The target is a DUF1433 domain-containing protein from Bacillus, and the sequence used may represent one domain of it. The binding site lies mainly on its strands, with some residues from adjoining loops, and the binder is a nanobody (VHH).

Target sequence: MKLESDKKERVKDKEQFLVIEAREHMEQYIKEGYKSIEQIDFSSEYDIDPTGGVEVRGYLNNDRDKKFSGIYDPTNKKIGVALVDAKEK

Starting nanobody: QVQLVESGGGLVQVGGSLRLSCVVSGSTFSDSVVGWYRQAPGKRREMVADINYNGRAYYAGSVKGRFTISRDNAKKTSYLQMNNVKPEDTGVYYCRLFTTGSYWGQGTQVTVSS

Folding the sequences together gives this model.
């Protein structure tokens, strides 16, 4: 059994690619739209909802009280809904 | 435990009007995005409208100009006013509360008859 090949197949899991894509778009969305963003940390938790959207969550600036969440629309490749505990630009 | 209860569904004639309500309990409401979604038989659940904490609303193209979403933070309630309804508006309408997580209601059936 090729252990390296099996790991490659797990990394290429369709859902994991979708979650990675969602997190990348969410990071860009937060950095482009909000002031004083120094750090973005994603929670390992995520959800795929009945519309196919990917809900991602996390914290800002090493502050567990400064939370964010958003829903990535993979069809249109954009964040459709977001809540970010930071000041808008 | 967060609960969302939709009401106001039923039969409505083409061209008619119907108002849906979604009452939220067990969560903060004023910092949320509330959305209405629908699912017709054999189709995926789709966004109809949502309204963010500051009252700004967004609509699917198929309902823009006919439907109006609103919220009453004091009552923890969102409304969907459906005007000039069409046969393609038939489906189960779901309320969604988006906070630090996502919660769904049980749905209310809307049937548009000619």
């Amino acid at each position: 059994m090729k252990l390296e090949s099996d790991k490659k197949e797990r990394v290429k899991d369709k859902e994991q690619f979708l979650v990675i894509e969602a997190r990348e778009h969410m990071e860009q969305y937060i950095k482009e739209g909000y002031k004083s963003i120094e750090q973005i940390d994603f929670s390992s938790e995520y959800d795929i909802d009945p519309t196919g959207g990917v809900e991602v969550r996390g914290y800002l600036n090493n502050d567990r009280d400064k939370k964010f969440s958003g829903i990535y629309d993979p069809t249109n490749k954009k964040i459709g809904v977001a809540l970010v505990d930071a000041k808008e630009k | 435990q967060v609960q969302l209860v939709e009401s106001g569904g039923g039969l409505v004639q083409v061209g008619g009007s119907l108002r849906l309500s979604c009452v939220v309990s067990g969560s903060t409401f004023s910092d949320s995005v509330v959305g209405w979604y629908r699912q017709a038989p054999g189709k995926r659940r789709e966004m109809v409208a949502d309204i963010n904490y500051n009252g700004r609303a967004y609509y699917a193209g198929s309902v823009k100009g006919r439907f109006t979403i609103s919220r009453d933070n004091a009552k923890k309630t969102s409304y969907l006013q459906m005007n000039n309804v069409k046969p393609e508006d038939t489906g189960v309408y779901y309320c969604r509360l988006f906070t630090t997580g996502s919660y769904w209601g049980q749905g209310t059936q809307v049937t548009v008859s000619s």

Residues are numbered sequentially along each chain, not by an antibody numbering scheme. All structures and outcomes described here are computed, and none has been checked by experiment. Every substitution is in the binder, and each design is compared with the parent, the best design up to that point.

The first design combines R96N and T100N, both in CDR3, and predicted binding is sharply reduced. In the parent, binder R96 forms salt bridges with target D49 and E55, while binder T100 only grazes target E55, R57, K67 and S69. The variant cannot be placed reliably on the target. Loss of the positive charge is a likely cause, although the two substitutions are not separated.

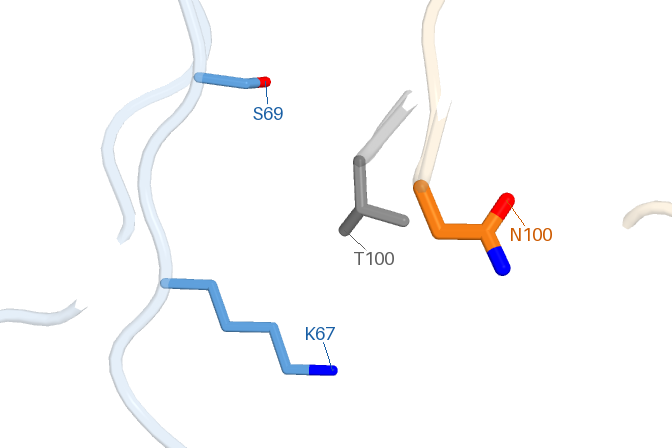
T100N laid onto the parent's pose near target K67 and S69, with the old side chain in gray, the new one in orange and target residues in blue. In every panel, a dashed line is a polar contact in that particular model; only those that persist from model to model count as bonds in the text.

S32G in CDR1, together with R96P, is expected to hurt considerably. Binder S32 makes only marginal contact with target L83. Proline at 96 cannot pair with the target's carboxylates and also restricts the backbone, and either effect could explain why no dependable binding mode emerges.

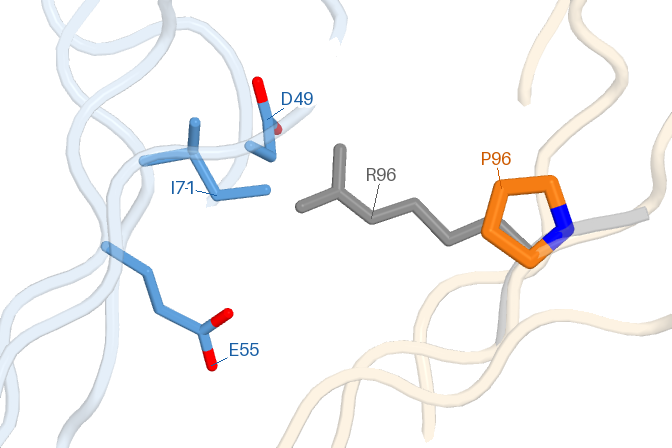
R96P laid onto the parent's pose beside target D49, E55 and I71.

With the CDR3 substitutions F98S and T100D, predicted binding is greatly reduced. Binder F98 lies across target E55, S69, G70, I71, V81, A82 and L83, a largely nonpolar patch that a small, polar serine could not cover. The variant's position is uncertain, and any added effect of the aspartate is unknown.

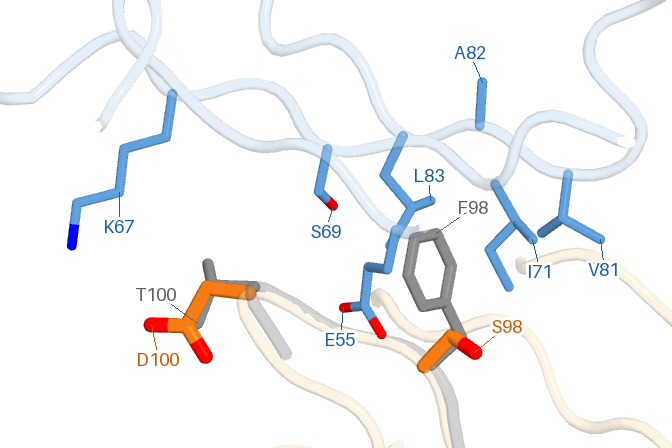
F98S and T100D laid onto the parent's pose, with target E55, K67, S69, I71, V81, A82 and L83.

Pairing V33Y in CDR1 with T100Q is also expected to hurt badly. Binder V33 rests against target V81 and L83, matching one aliphatic surface to another. Tyrosine may be too bulky for this space, but the variant yields no reliable complex in which to check.

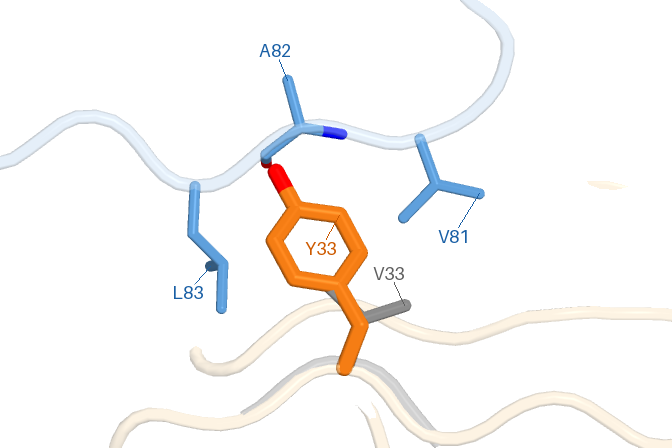
V33Y laid onto the parent's pose next to target V81, A82 and L83.

S32K with F98L leaves predicted binding much reduced. Leucine keeps position 98 hydrophobic but lacks the broad, flat ring that spans the target's strands, and lysine adds length and charge near target L83. Either could account for the loss of a well-defined complex.

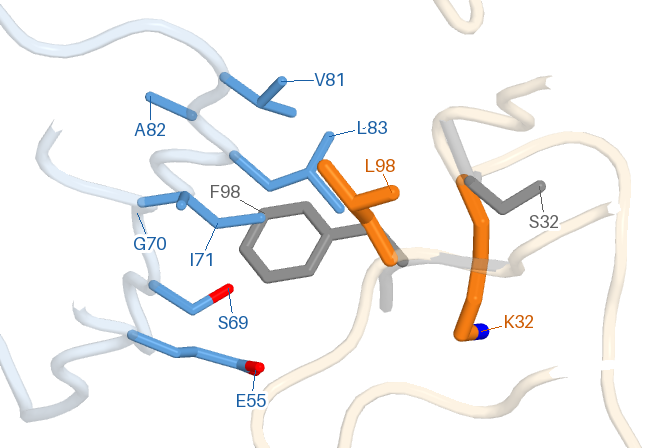
F98L and S32K laid onto the parent's pose, with target E55, S69 to I71 and V81 to L83.

The next design carries V33Y and, in CDR3, T99S, and it shows a large reduction in predicted binding. Binder T99 hydrogen-bonds to target S69 through its backbone, which serine could in principle do as well. No placement is convincing, and the recurrence of V33Y casts suspicion on the tyrosine without isolating it.

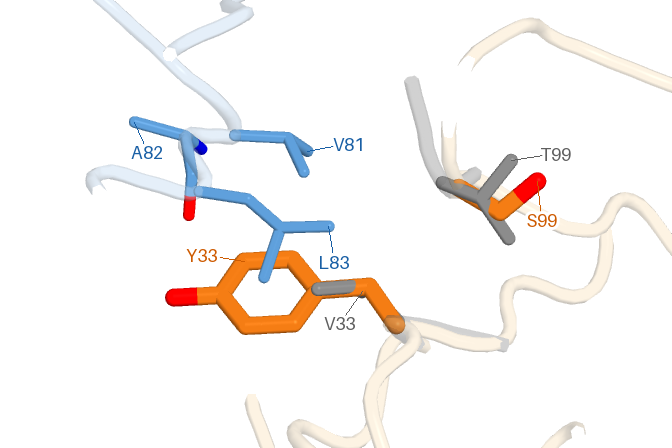
V33Y and T99S laid onto the parent's pose near target V81, A82 and L83.

R96S alone is expected to hurt severely. Serine is short and neutral, so it cannot reproduce the salt bridges to target D49 and E55. This single change leaves the binder without a settled position, showing that the modelled complex depends on the arginine.

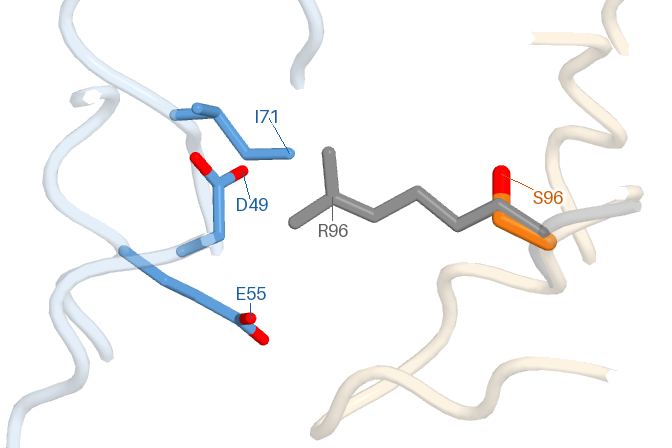
R96S laid onto the parent's pose beside target D49, E55 and I71.

For F98A, another single substitution, predicted binding is steeply reduced. Alanine removes the ring that covers target G70, I71 and V81 to L83, and no reliable complex remains. Burial of this surface appears to be central to the interface.

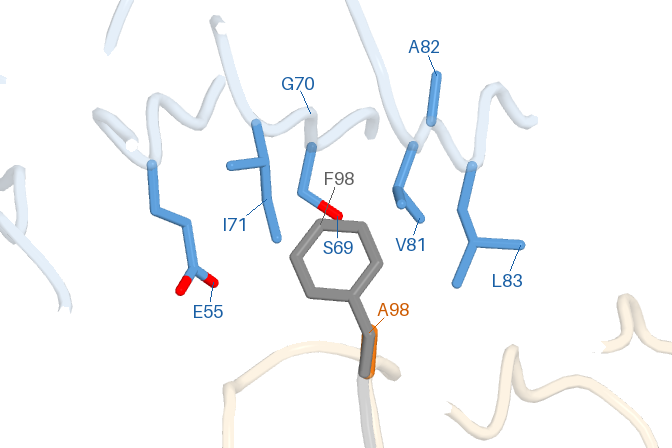
F98A laid onto the parent's pose, with target E55, S69 to I71 and V81 to L83.

R96K combined with S102E in CDR3 is expected to hurt substantially. Lysine retains the charge but lacks arginine's planar, multiply hydrogen-bonding tip. Binder S102 lightly touches target E55, so a glutamate there could be repelled. The variant has no clear binding mode, and the two explanations cannot be distinguished.

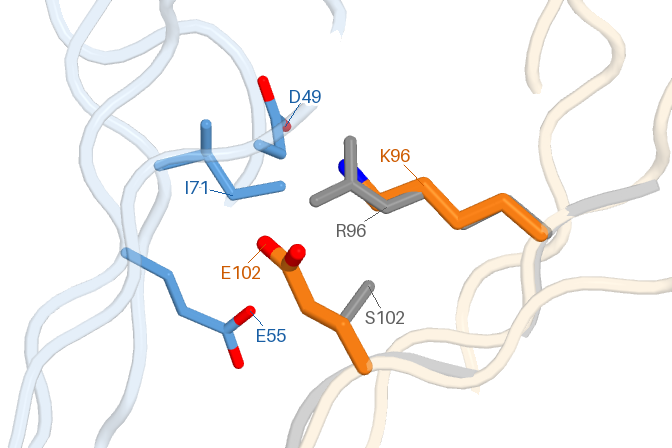
R96K and S102E laid onto the parent's pose near target D49, E55 and I71.

When R96N is paired with T100Q, predicted binding is again far below that of the parent. The charge facing target D49 and E55 is gone, and the placement is unreliable. Since replacing R96 can have this effect by itself, the result says little about position 100. The starting nanobody is still the parent.

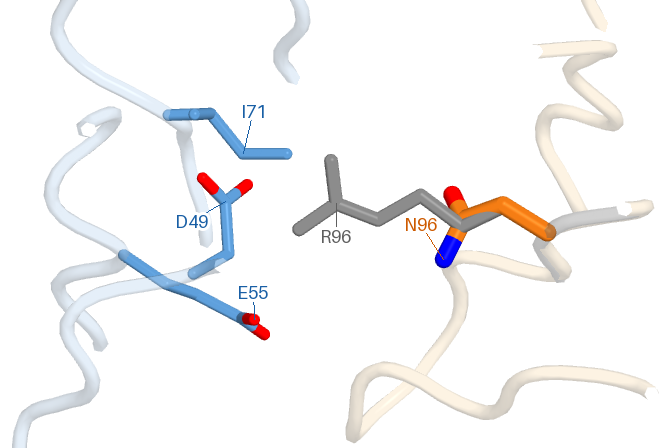
R96N laid onto the parent's pose beside target D49, E55 and I71.

With V33I and T99I, predicted binding is improved. Binder I33 contacts target V81 and L83 as valine did, and I99 keeps the backbone hydrogen bond to target S69. A slightly larger aliphatic group at 33 may fill the space better, but the contacts are the same and do not reveal which substitution helps. Both are carried forward in the new parent.

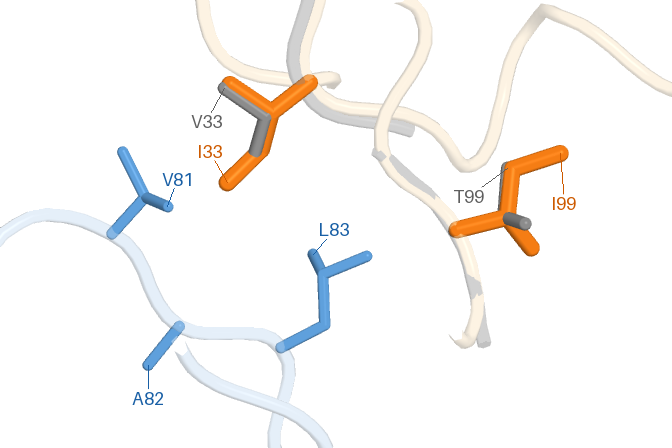
V33I and T99I with target V81, A82 and L83.

Reverting position 33 with I33V while adding S102N is expected to hurt markedly. In this parent, binder S102 hydrogen-bonds to target E55 through both backbone and side chain, and the larger asparagine may not fit that geometry. The variant has no dependable placement. Valine is tolerated in the starting nanobody, which points toward S102N, although weaker packing on target V81 and L83 may contribute.

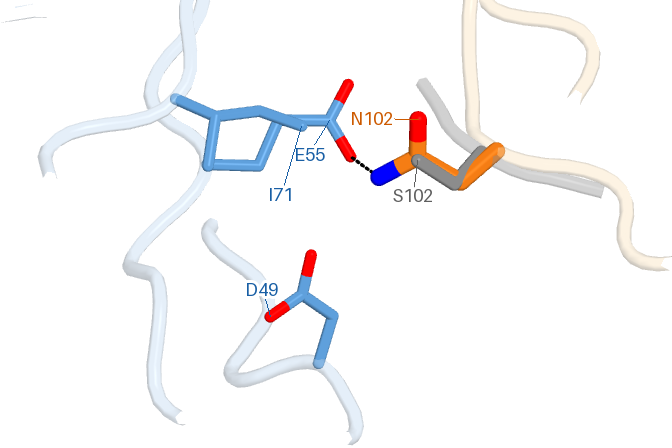
S102N with target D49, E55 and I71.

R96L together with F98Y gives strongly reduced predicted binding. Binder R96 only brushes target D49, I71 and V81 in this parent, while F98 still covers the nonpolar patch. Leucine removes the charge and tyrosine adds a hydroxyl that may be costly to bury. No credible complex is found, and the loss cannot be assigned to either change.

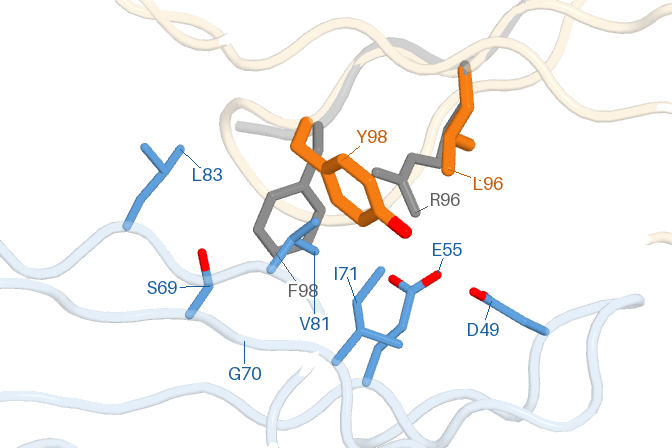
F98Y and R96L laid onto the parent's pose, with target D49, E55, S69 to I71, V81 and L83.

Y53H in CDR2, combined with I99L, is expected to help. Binder Y53 leans on target L83, whereas H53 has no persistent contact with the target, and L99 preserves the backbone hydrogen bond to target S69. These contacts do not explain the gain, though they suggest that the tyrosine is dispensable. This design becomes the parent.

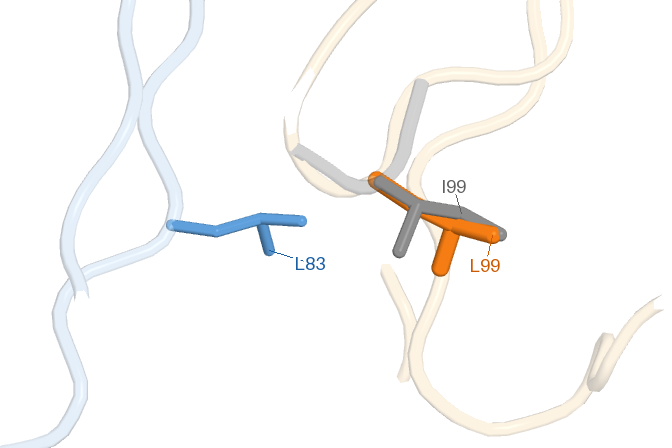
I99L with target L83.

For T100Y alone, predicted binding is improved. Binder T100 makes a backbone hydrogen bond to target R57, while Y100 instead lies against target K67, F68 and L83. Binder F98 also gains contact with target E55 and A82, and the hydrogen bond from binder L99 to target S69 is lost. The wider nonpolar contact of the ring probably outweighs the lost hydrogen bonds, and Y100 is retained in the parent.

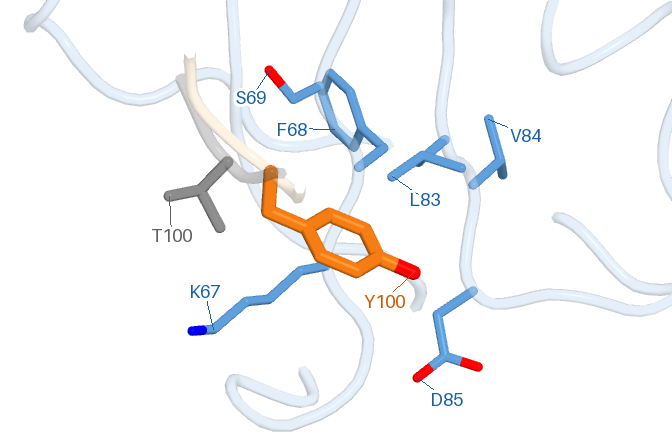
T100Y with target K67, F68, S69, L83, V84 and D85.

R96L on this parent is expected to hurt greatly. Binder R96 forms a salt bridge with target D49, but L96 makes no lasting contact with the target. As with serine, a neutral side chain appears unable to stand in for the arginine, even after the rest of the interface has changed.

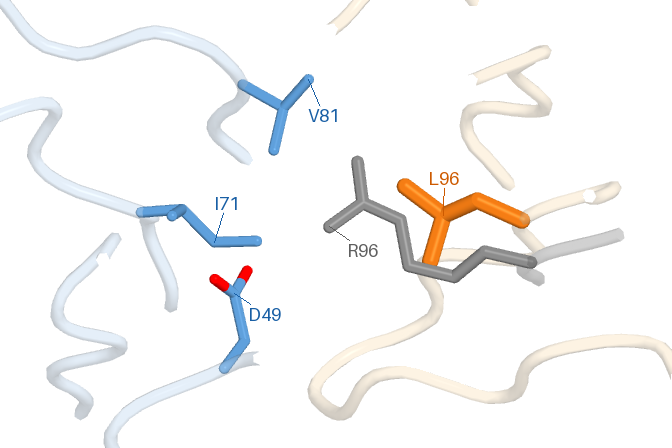
R96L with target D49, I71 and V81.

The best design overall carries V33I, Y53H, T99L and T100Y. Its predicted binding is much improved over the starting nanobody, and the modelled interface is of moderate confidence.

Final nanobody: QVQLVESGGGLVQVGGSLRLSCVVSGSTFSDSIVGWYRQAPGKRREMVADINHNGRAYYAGSVKGRFTISRDNAKKTSYLQMNNVKPEDTGVYYCRLFLYGSYWGQGTQVTVSS

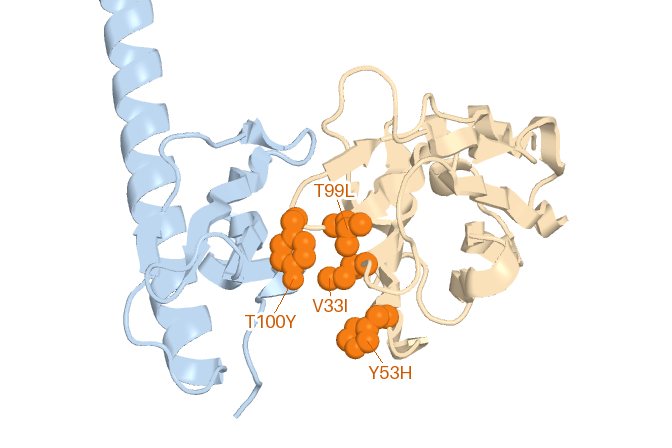
The final complex, with the target in pale blue, the binder in pale orange and side chains that differ from the start as orange spheres.

Against this target, the predictions favor an interface built on binder R96 and F98: an arginine to pair with target D49, and a phenylalanine to cover S69 to I71 and V81 to L83. Around these, they favor tyrosine at 100 against target K67, F68 and L83, a compact aliphatic residue such as isoleucine at 33 against target V81 and L83, and serine at 102 to hydrogen-bond with target E55. Leucine at 99 and histidine at 53 are compatible, but their individual value is unresolved. Binder framework residues Y37, R44, R45 and W104 contact target P50 to G52 and remain untested by substitution.

The clearest changes to avoid are a neutral residue at 96 and removal of the ring at 98. Lysine at 96, leucine or tyrosine at 98, tyrosine at 33, and glutamate or asparagine at 102 also appear only in designs with much weaker predicted binding, though always alongside a second substitution.